# Designing a nanobody against Plethodontid modulating factor

The target is Plethodontid modulating factor, from Sordariales: MAKFLALLLTTAAALGLVQAQCPANAVLCGTTIVDTLQCAPEGSLVFITPAGNDPRNCAFHTNEDGLPQGRGAFCCAEGRCFQNGLQASCD

The starting nanobody, numbered sequentially along its chain: EVQLVESGGGLVQPGGSLRLSCAASGRDVSFDYFGWFRQAPGQEREFVALIKSDGSKTDYSDSAKGRFTISRDNAKNTVYLQMNSLKPEDTGVYFCAAKNDTADDSDYWGQGTQVTVSS

Predicted starting complex, target first:
Amino acid sequence: MAKFLALLLTTAAALGLVQAQCPANAVLCGTTIVDTLQCAPEGSLVFITPAGNDPRNCAFHTNEDGLPQGRGAFCCAEGRCFQNGLQASCD
Amino acid sequence: EVQLVESGGGLVQPGGSLRLSCAASGRDVSFDYFGWFRQAPGQEREFVALIKSDGSKTDYSDSAKGRFTISRDNAKNTVYLQMNSLKPEDTGVYFCAAKNDTADDSDYWGQGTQVTVSS
């Protein structure tokens, strides 16, 4: 039972909806990261978001491992971050 | 000067529990968010959990959901991370972070507390 339970936990983790990494070397809106791709949790973006801004209205560079970065992040007006392929811009 | 001091780390067997604390002190600066991050050797710092200071929102990494609980005690200016069902993969240095959401402040980070999950 313990062996079988451990296998099930491992299998569930492997088969579960593990969050995919974001595309590497891209510029992504927070809405793209959290809602569209679901490749990072919103909480992880809070600490790299410029002060006073909602992460969903900001764009983040991803590094070569697909991790969103605070360096070079920029924020748009509410609802004004637009994703075009792997690039983002404010309206 | 604002200081964040973590405590409660240690060595624990797989399946065990630990409760981490983060005490914030210093000048009269209110924080909008507190968070926990962890870093294993050779790895980048990884998000674990976040709590909004008014208690209205929490968020967790996929690896933390269902096992870890972030909470706060504003009277003591302290944030906690209850870690249950610990696994060897949870081993690392756990950092507390605080964010003041004004444009002229940077994020604040503690020195970290070691958590080791090993037989």

All structures and binding effects here are computed rather than measured, so they could be mistaken.

## 1. Y33V, G35F and A98M

The first variant combines Y33V and G35F in CDR1 with A98M in CDR3, and predicted binding is greatly reduced.

In the starting design, our first baseline, the binder's Y33 lies against V46 and F47, hydrophobic residues on a target helix. The binder's G35 and A98 just graze target F47. The variant cannot be placed reliably on the target, so there are no new contacts to compare. Larger side chains may crowd target F47, though losing the tyrosine ring could also matter. The baseline stays.

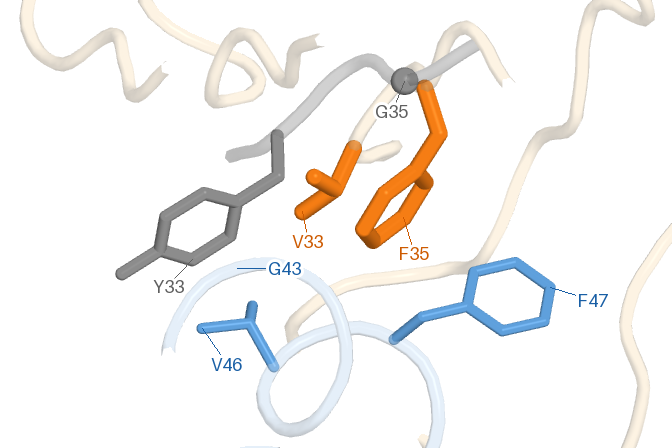
G35F and Y33V beside target G43, V46 and F47, with old side chains in gray, new ones in orange and target residues in blue. Dashes in these pictures mark polar contacts in a single prediction; the discussion ignores those that don't recur across predictions.

## 2. F31I and S106G

With F31I in CDR1 and S106G in CDR3, predicted affinity rises.

Neither position makes lasting contact with the target, before or after. The differences appear elsewhere: the binder's D104 gains a hydrogen bond to the backbone of target A51, in the loop following the helix, while the binder's Y33 stops resting on target F47. Glycine permits backbone angles that other residues resist, so it might help CDR3 settle against that loop, but its effect cannot be separated from that of F31I. Both changes enter the baseline.

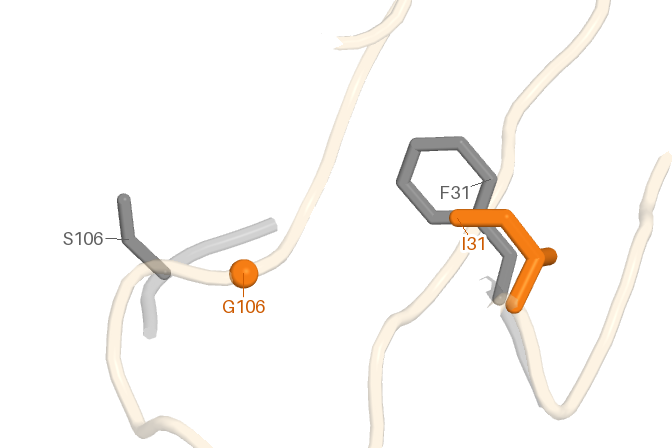
F31I and S106G, with no target residue near enough to be drawn.

## 3. D107N

The single CDR3 change D107N brings a predicted gain.

The aspartate only brushes target F47, whereas the asparagine forms a hydrogen bond to that residue's backbone. The two side chains are nearly the same size, but asparagine is neutral and has an amide that can donate a hydrogen bond. A backbone carbonyl needs such a donor, which a charged aspartate cannot supply, and this is a plausible source of the gain. N107 is carried forward.

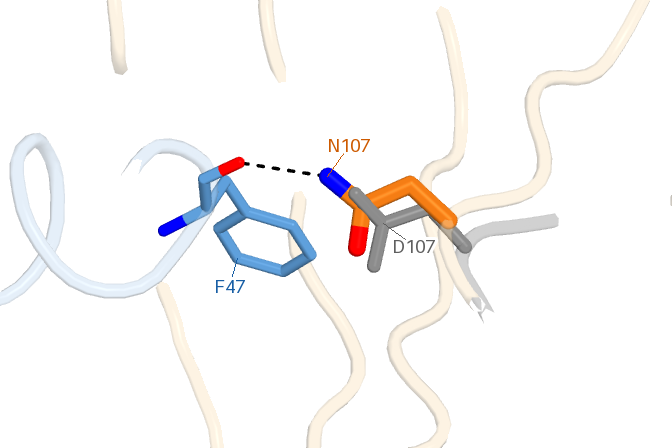
D107N next to target F47.

## 4. N100D

N100D, also in CDR3, leaves predicted binding essentially unchanged.

Neither asparagine nor aspartate engages the target consistently from here. The same pair of residues that matters at binder position 107 seems interchangeable where there is no partner to bond with. The baseline keeps N100.

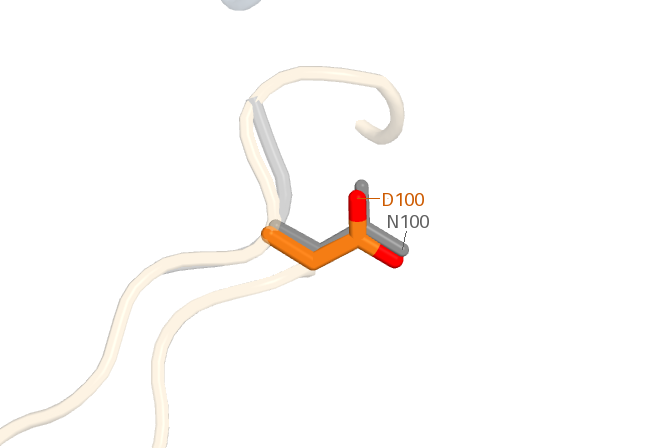
N100D, with no target residue within drawing range.

## 5. Y33M, L50F and D104I

This variant carries Y33M in CDR1, L50F in CDR2 and D104I in CDR3, and it ranks far worse.

In the baseline, the binder's Y33 meets target V46, its L50 covers target G43, V46 and F47, and its D104 bonds to the backbone of target A51. No dependable arrangement of the complex emerges after the changes. A rigid phenylalanine may be too bulky against the helix, but any of the three could contribute, and none is kept.

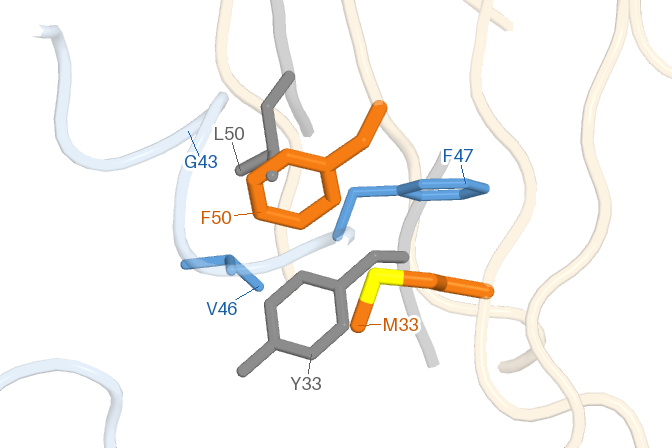
L50F and Y33M with target G43, V46 and F47.

## 6. F34Y

After F34Y in CDR1, the design ranks about level with the baseline.

Both rings have only marginal contact with target F47. Tyrosine's added hydroxyl finds no bonding partner on the target, which probably explains the indifference. The binder retains F34.

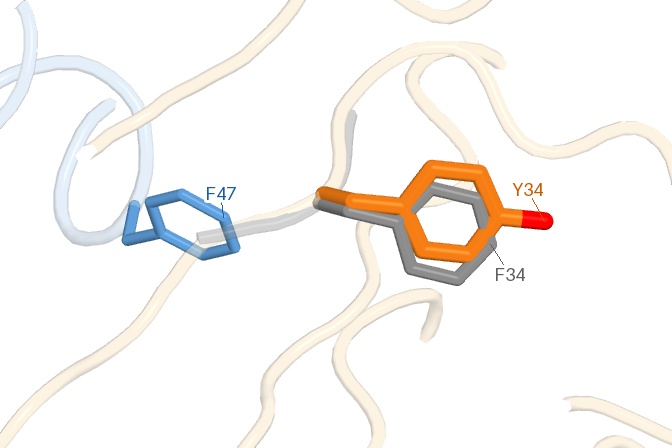
F34Y near target F47.

## 7. K57N, D101E and D104Q

Combining K57N in CDR2 with D101E and D104Q in CDR3 gives a large predicted loss.

The binder's K57 forms a salt bridge with target E42, while the shorter, neutral asparagine falls out of contact. Glutamate at binder position 101 keeps the backbone-to-backbone bond with target G52 but loses the aspartate's additional hydrogen bond there. Glutamine at 104 no longer bonds to target A51. The binder's Y33 regains contact with target F47, apparently too little to offset these polar losses. The variant is dropped without showing which change costs most.

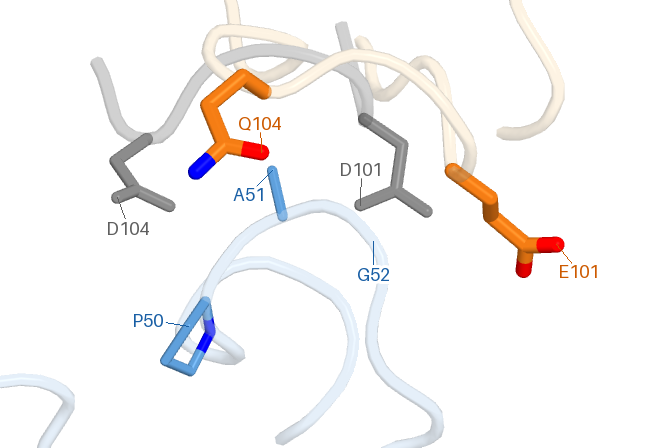
D101E and D104Q alongside target P50, A51 and G52.

## 8. D101W, A103V and D104I

Predicted affinity falls steeply when CDR3 takes D101W, A103V and D104I together.

The baseline's D101 and D104 hydrogen-bond to the backbone of target G52 and A51 respectively, and its A103 skims target A51. The variant has no trustworthy modelled position, so the cause is uncertain. One reading is that bulky hydrophobic residues, especially tryptophan, fit poorly against a loop that offers polar backbone groups. The baseline is retained.

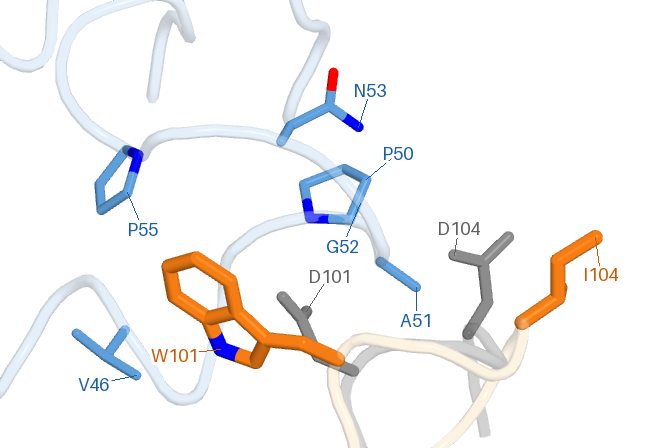
D101W and D104I with target V46, P50, A51, G52, N53 and P55.

## 9. D101E

On its own, D101E sharply reduces predicted binding.

Glutamate still makes a hydrogen bond to the backbone of target G52, but this time the direct bond between the two backbones disappears. The charge is the same and the side chain is only one methylene longer, so the likely issue is reach: aspartate seems to fit while letting the loops lie close together. This change could also account for much of the loss in variant 7. The binder keeps D101.

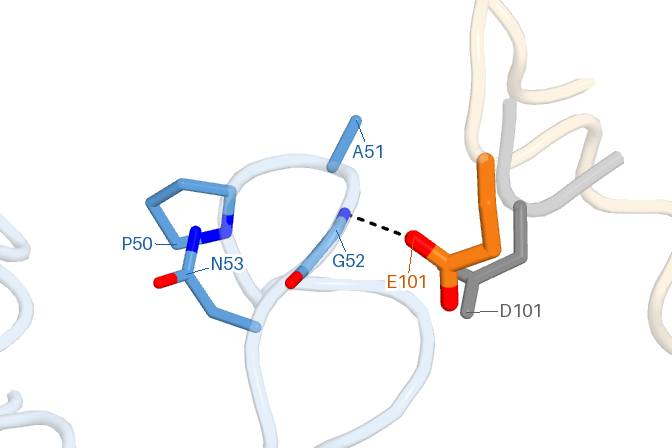
D101E beside target P50, A51, G52 and N53.

## 10. Y33L, D59Y and T102K

The variant with Y33L in CDR1, D59Y in CDR2 and T102K in CDR3 is far inferior by the score.

The binder's D59 sits against target G43 and hydrogen-bonds to the backbone of target E42 and G43. Tyrosine trades those bonds for packing against target E42 and V46. Leucine at binder position 33 meets target F47 instead of V46, and lysine at 102 loses the threonine's faint contact with target A51.

The whole nanobody also shifts. Its N107 and W109 now lean on target F47, but its K57 loses the salt bridge and its K99 loses both packing and a hydrogen bond with target V46. The new packing seems a poor substitute for the original polar anchors, and the changes are discarded.

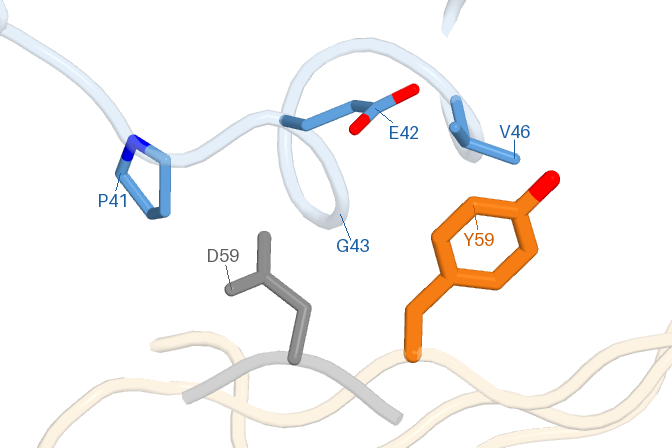
D59Y among target P41, E42, G43 and V46.

## 11. L50V, A103V and D104P

With L50V in CDR2 and A103V and D104P in CDR3, predicted binding is improved.

The contacts do not explain this well. Valine at binder position 50 keeps target G43 but gives up the leucine's contacts with target V46 and F47. Position 103 still only grazes target A51, and proline at 104 loses the hydrogen bond to that residue. Proline might stiffen CDR3 in a useful shape, or the smaller residue at 50 might give the target helix room. All three changes join the baseline, with the credit unassigned.

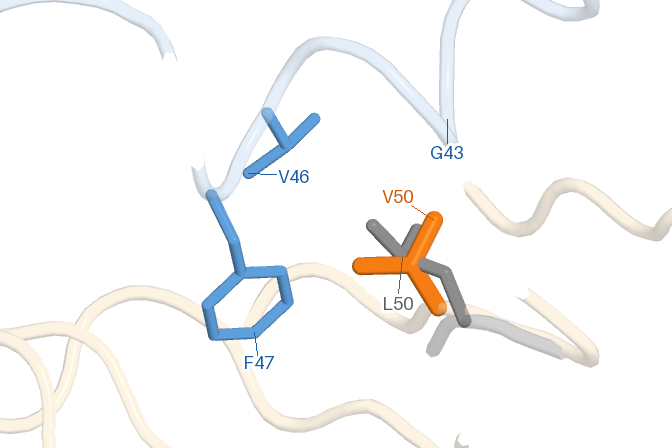
L50V facing target G43, V46 and F47.

## 12. G35Y

G35Y alone, in CDR1, causes a heavy predicted loss.

The glycine lies at the very edge of contact with target F47, and with tyrosine in its place the complex can no longer be modelled with confidence. Having no side chain here probably leaves space for the target's ring. That fits variant 1, where another aromatic residue at this position accompanies a similar result. G35 stays in the binder.

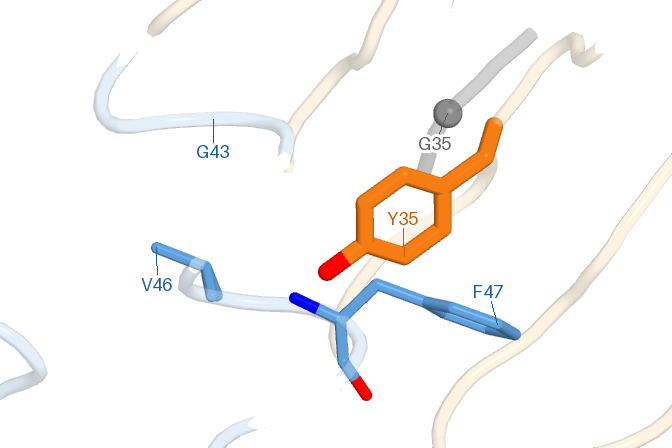
G35Y with target G43, V46 and F47.

## 13. V50L and K99L

Pairing the CDR2 reversal V50L with K99L in CDR3 ranks much worse than the baseline.

The binder's K99 does two jobs: it lies along target V46 and F47, and it hydrogen-bonds to the backbone of target V46 and T49. Leucine preserves the packing, but it has no amino group and the bonds vanish. The binder's D101 also loses its packing against target A51, while L50 recovers contact with target V46 and F47. The missing bonds are a reasonable suspect, although V50L may share responsibility. Neither change is adopted.

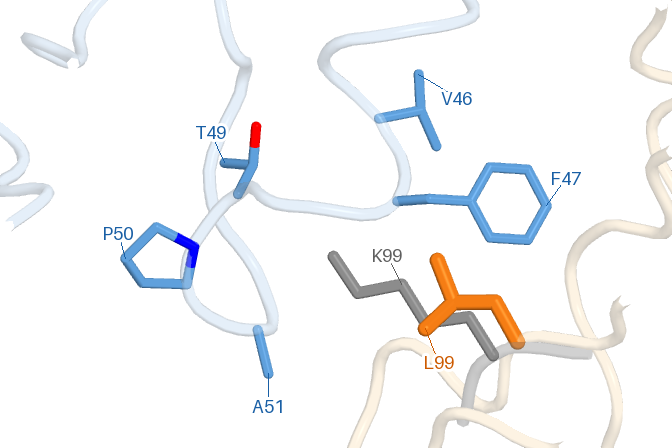
K99L near target V46, F47, T49, P50 and A51.

## 14. D59N and N107L

Predicted affinity falls with D59N in CDR2 and N107L in CDR3.

Asparagine at binder position 59 maintains the contacts with target G43 but loses the bond to the backbone of target E42. Aspartate often suits the start of a helix, where backbone NH groups are exposed, and that may apply here. Leucine at binder position 107 cannot make the asparagine's bond to target F47. Elsewhere, the binder's Y33 and V50 gain contact with target F47, and its K99 loses packing against target V46. Either lost bond could matter, and the baseline stands.

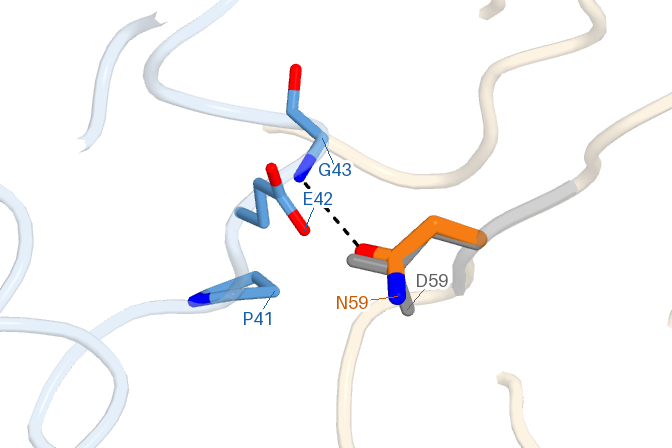
D59N beside target P41, E42 and G43.

## 15. V50L and K99R

V50L returns, now with K99R, and predicted binding is strongly reduced.

Arginine keeps the lysine's contacts, adds hydrogen bonds to the backbone of target P50 and N53, and presses against target T49 and A51. The binder's L50 again reaches target V46 and F47. These richer contacts do not account for the loss. As in variant 13, however, the binder's D101 no longer nestles against target A51, so replacing lysine may disturb the fit of CDR3. Because both variants contain V50L, the leucine remains an alternative explanation. The binder keeps V50 and K99.

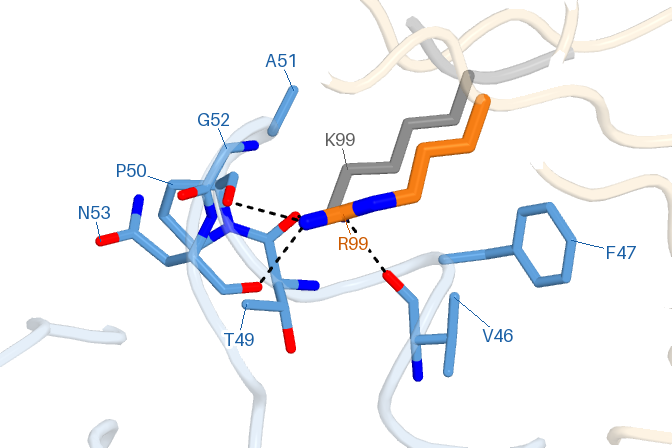
K99R with target V46, F47 and the stretch from T49 to N53.

## 16. Y33F, D101H and N107L

Together, Y33F in CDR1 and D101H and N107L in CDR3 make a design that is inferior by the score.

The binder's F33 contacts target F47 as well as V46, and its V50 also reaches target F47. Histidine at binder position 101 lies against target T49, A51 and G52, and bonds to the backbone of target N53 in place of the aspartate's extra bond to G52. It preserves the backbone-to-backbone bond with G52, perhaps a reason this loss is milder than with D101E alone.

Meanwhile, N107L again removes the bond to target F47, the binder's D59 loses its bond to target E42, and its K99 loses packing against target V46. Added surface contact apparently fails to compensate, and the variant is set aside.

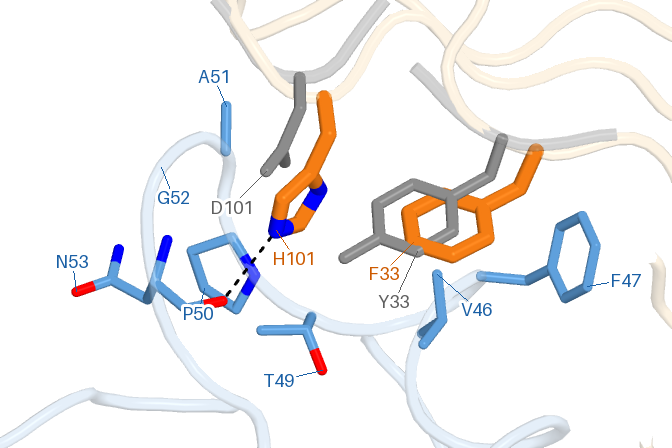
D101H and Y33F with target V46, F47 and the stretch from T49 to N53.

## 17. N107D

Restoring the original CDR3 aspartate with N107D produces a predicted loss.

The hydrogen bond to the backbone of target F47 disappears, and a new contact between the binder's V50 and that residue does not make up for it. This mirrors variant 3 in a different background, strengthening the inference that binder position 107 benefits from a neutral hydrogen-bond donor. N107 stays.

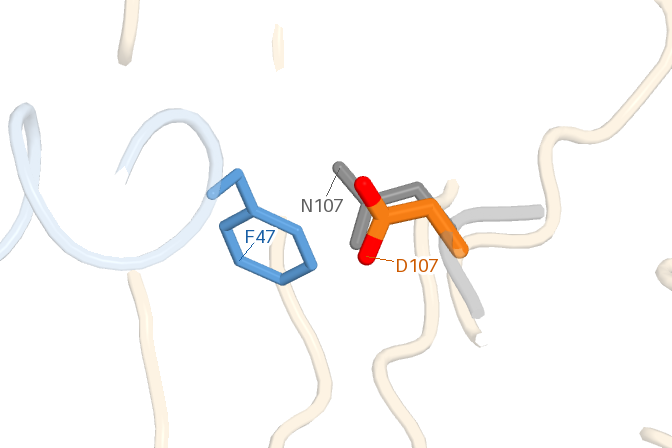
N107D next to target F47.

## The final design

The best design overall is variant 11, which carries F31I, L50V, A103V, D104P, S106G and D107N. It ranks far better than the start, and its interface is predicted with confidence.

Its sequence is: EVQLVESGGGLVQPGGSLRLSCAASGRDVSIDYFGWFRQAPGQEREFVAVIKSDGSKTDYSDSAKGRFTISRDNAKNTVYLQMNSLKPEDTGVYFCAAKNDTVPDGNYWGQGTQVTVSS

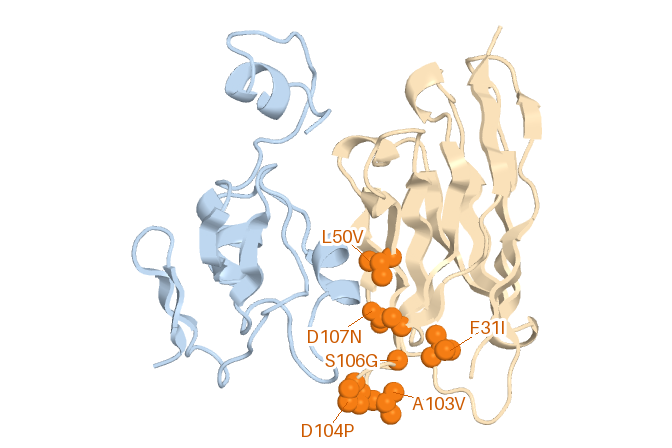
The whole final complex, with the target in pale blue, the binder in pale orange and side chains that differ from the start as orange spheres.

## What this target wants from a binder

The predictions favor hydrophobic cover for the target helix, with room left for the target's F47. The binder's F37, A97 and K99 surround that residue, its Y33 and K99 meet target V46, and its own framework F47 rests against target P41, G43 and S44. Glycine suits binder position 35, where aromatic residues are best avoided.

They also favor side chains of the right length to bond with the target's backbone. On the binder, that means aspartate at 59 for target E42 and G43, lysine at 99 for target V46 and T49, aspartate at 101 for target G52, and asparagine at 107 for target F47. The evidence is cleanest at 101 and 107, where single changes argue against glutamate and aspartate respectively. The preferences at 59 and 99 come from combined changes, as does the support for the binder's I31, V50, V103, P104 and G106.

Extra contact alone is a poor guide. Variants that add packing while giving up backbone bonds from binder positions 59, 99, 101 or 107 consistently rank worse, so the predictions favor preserving those bonds before adding bulk around them.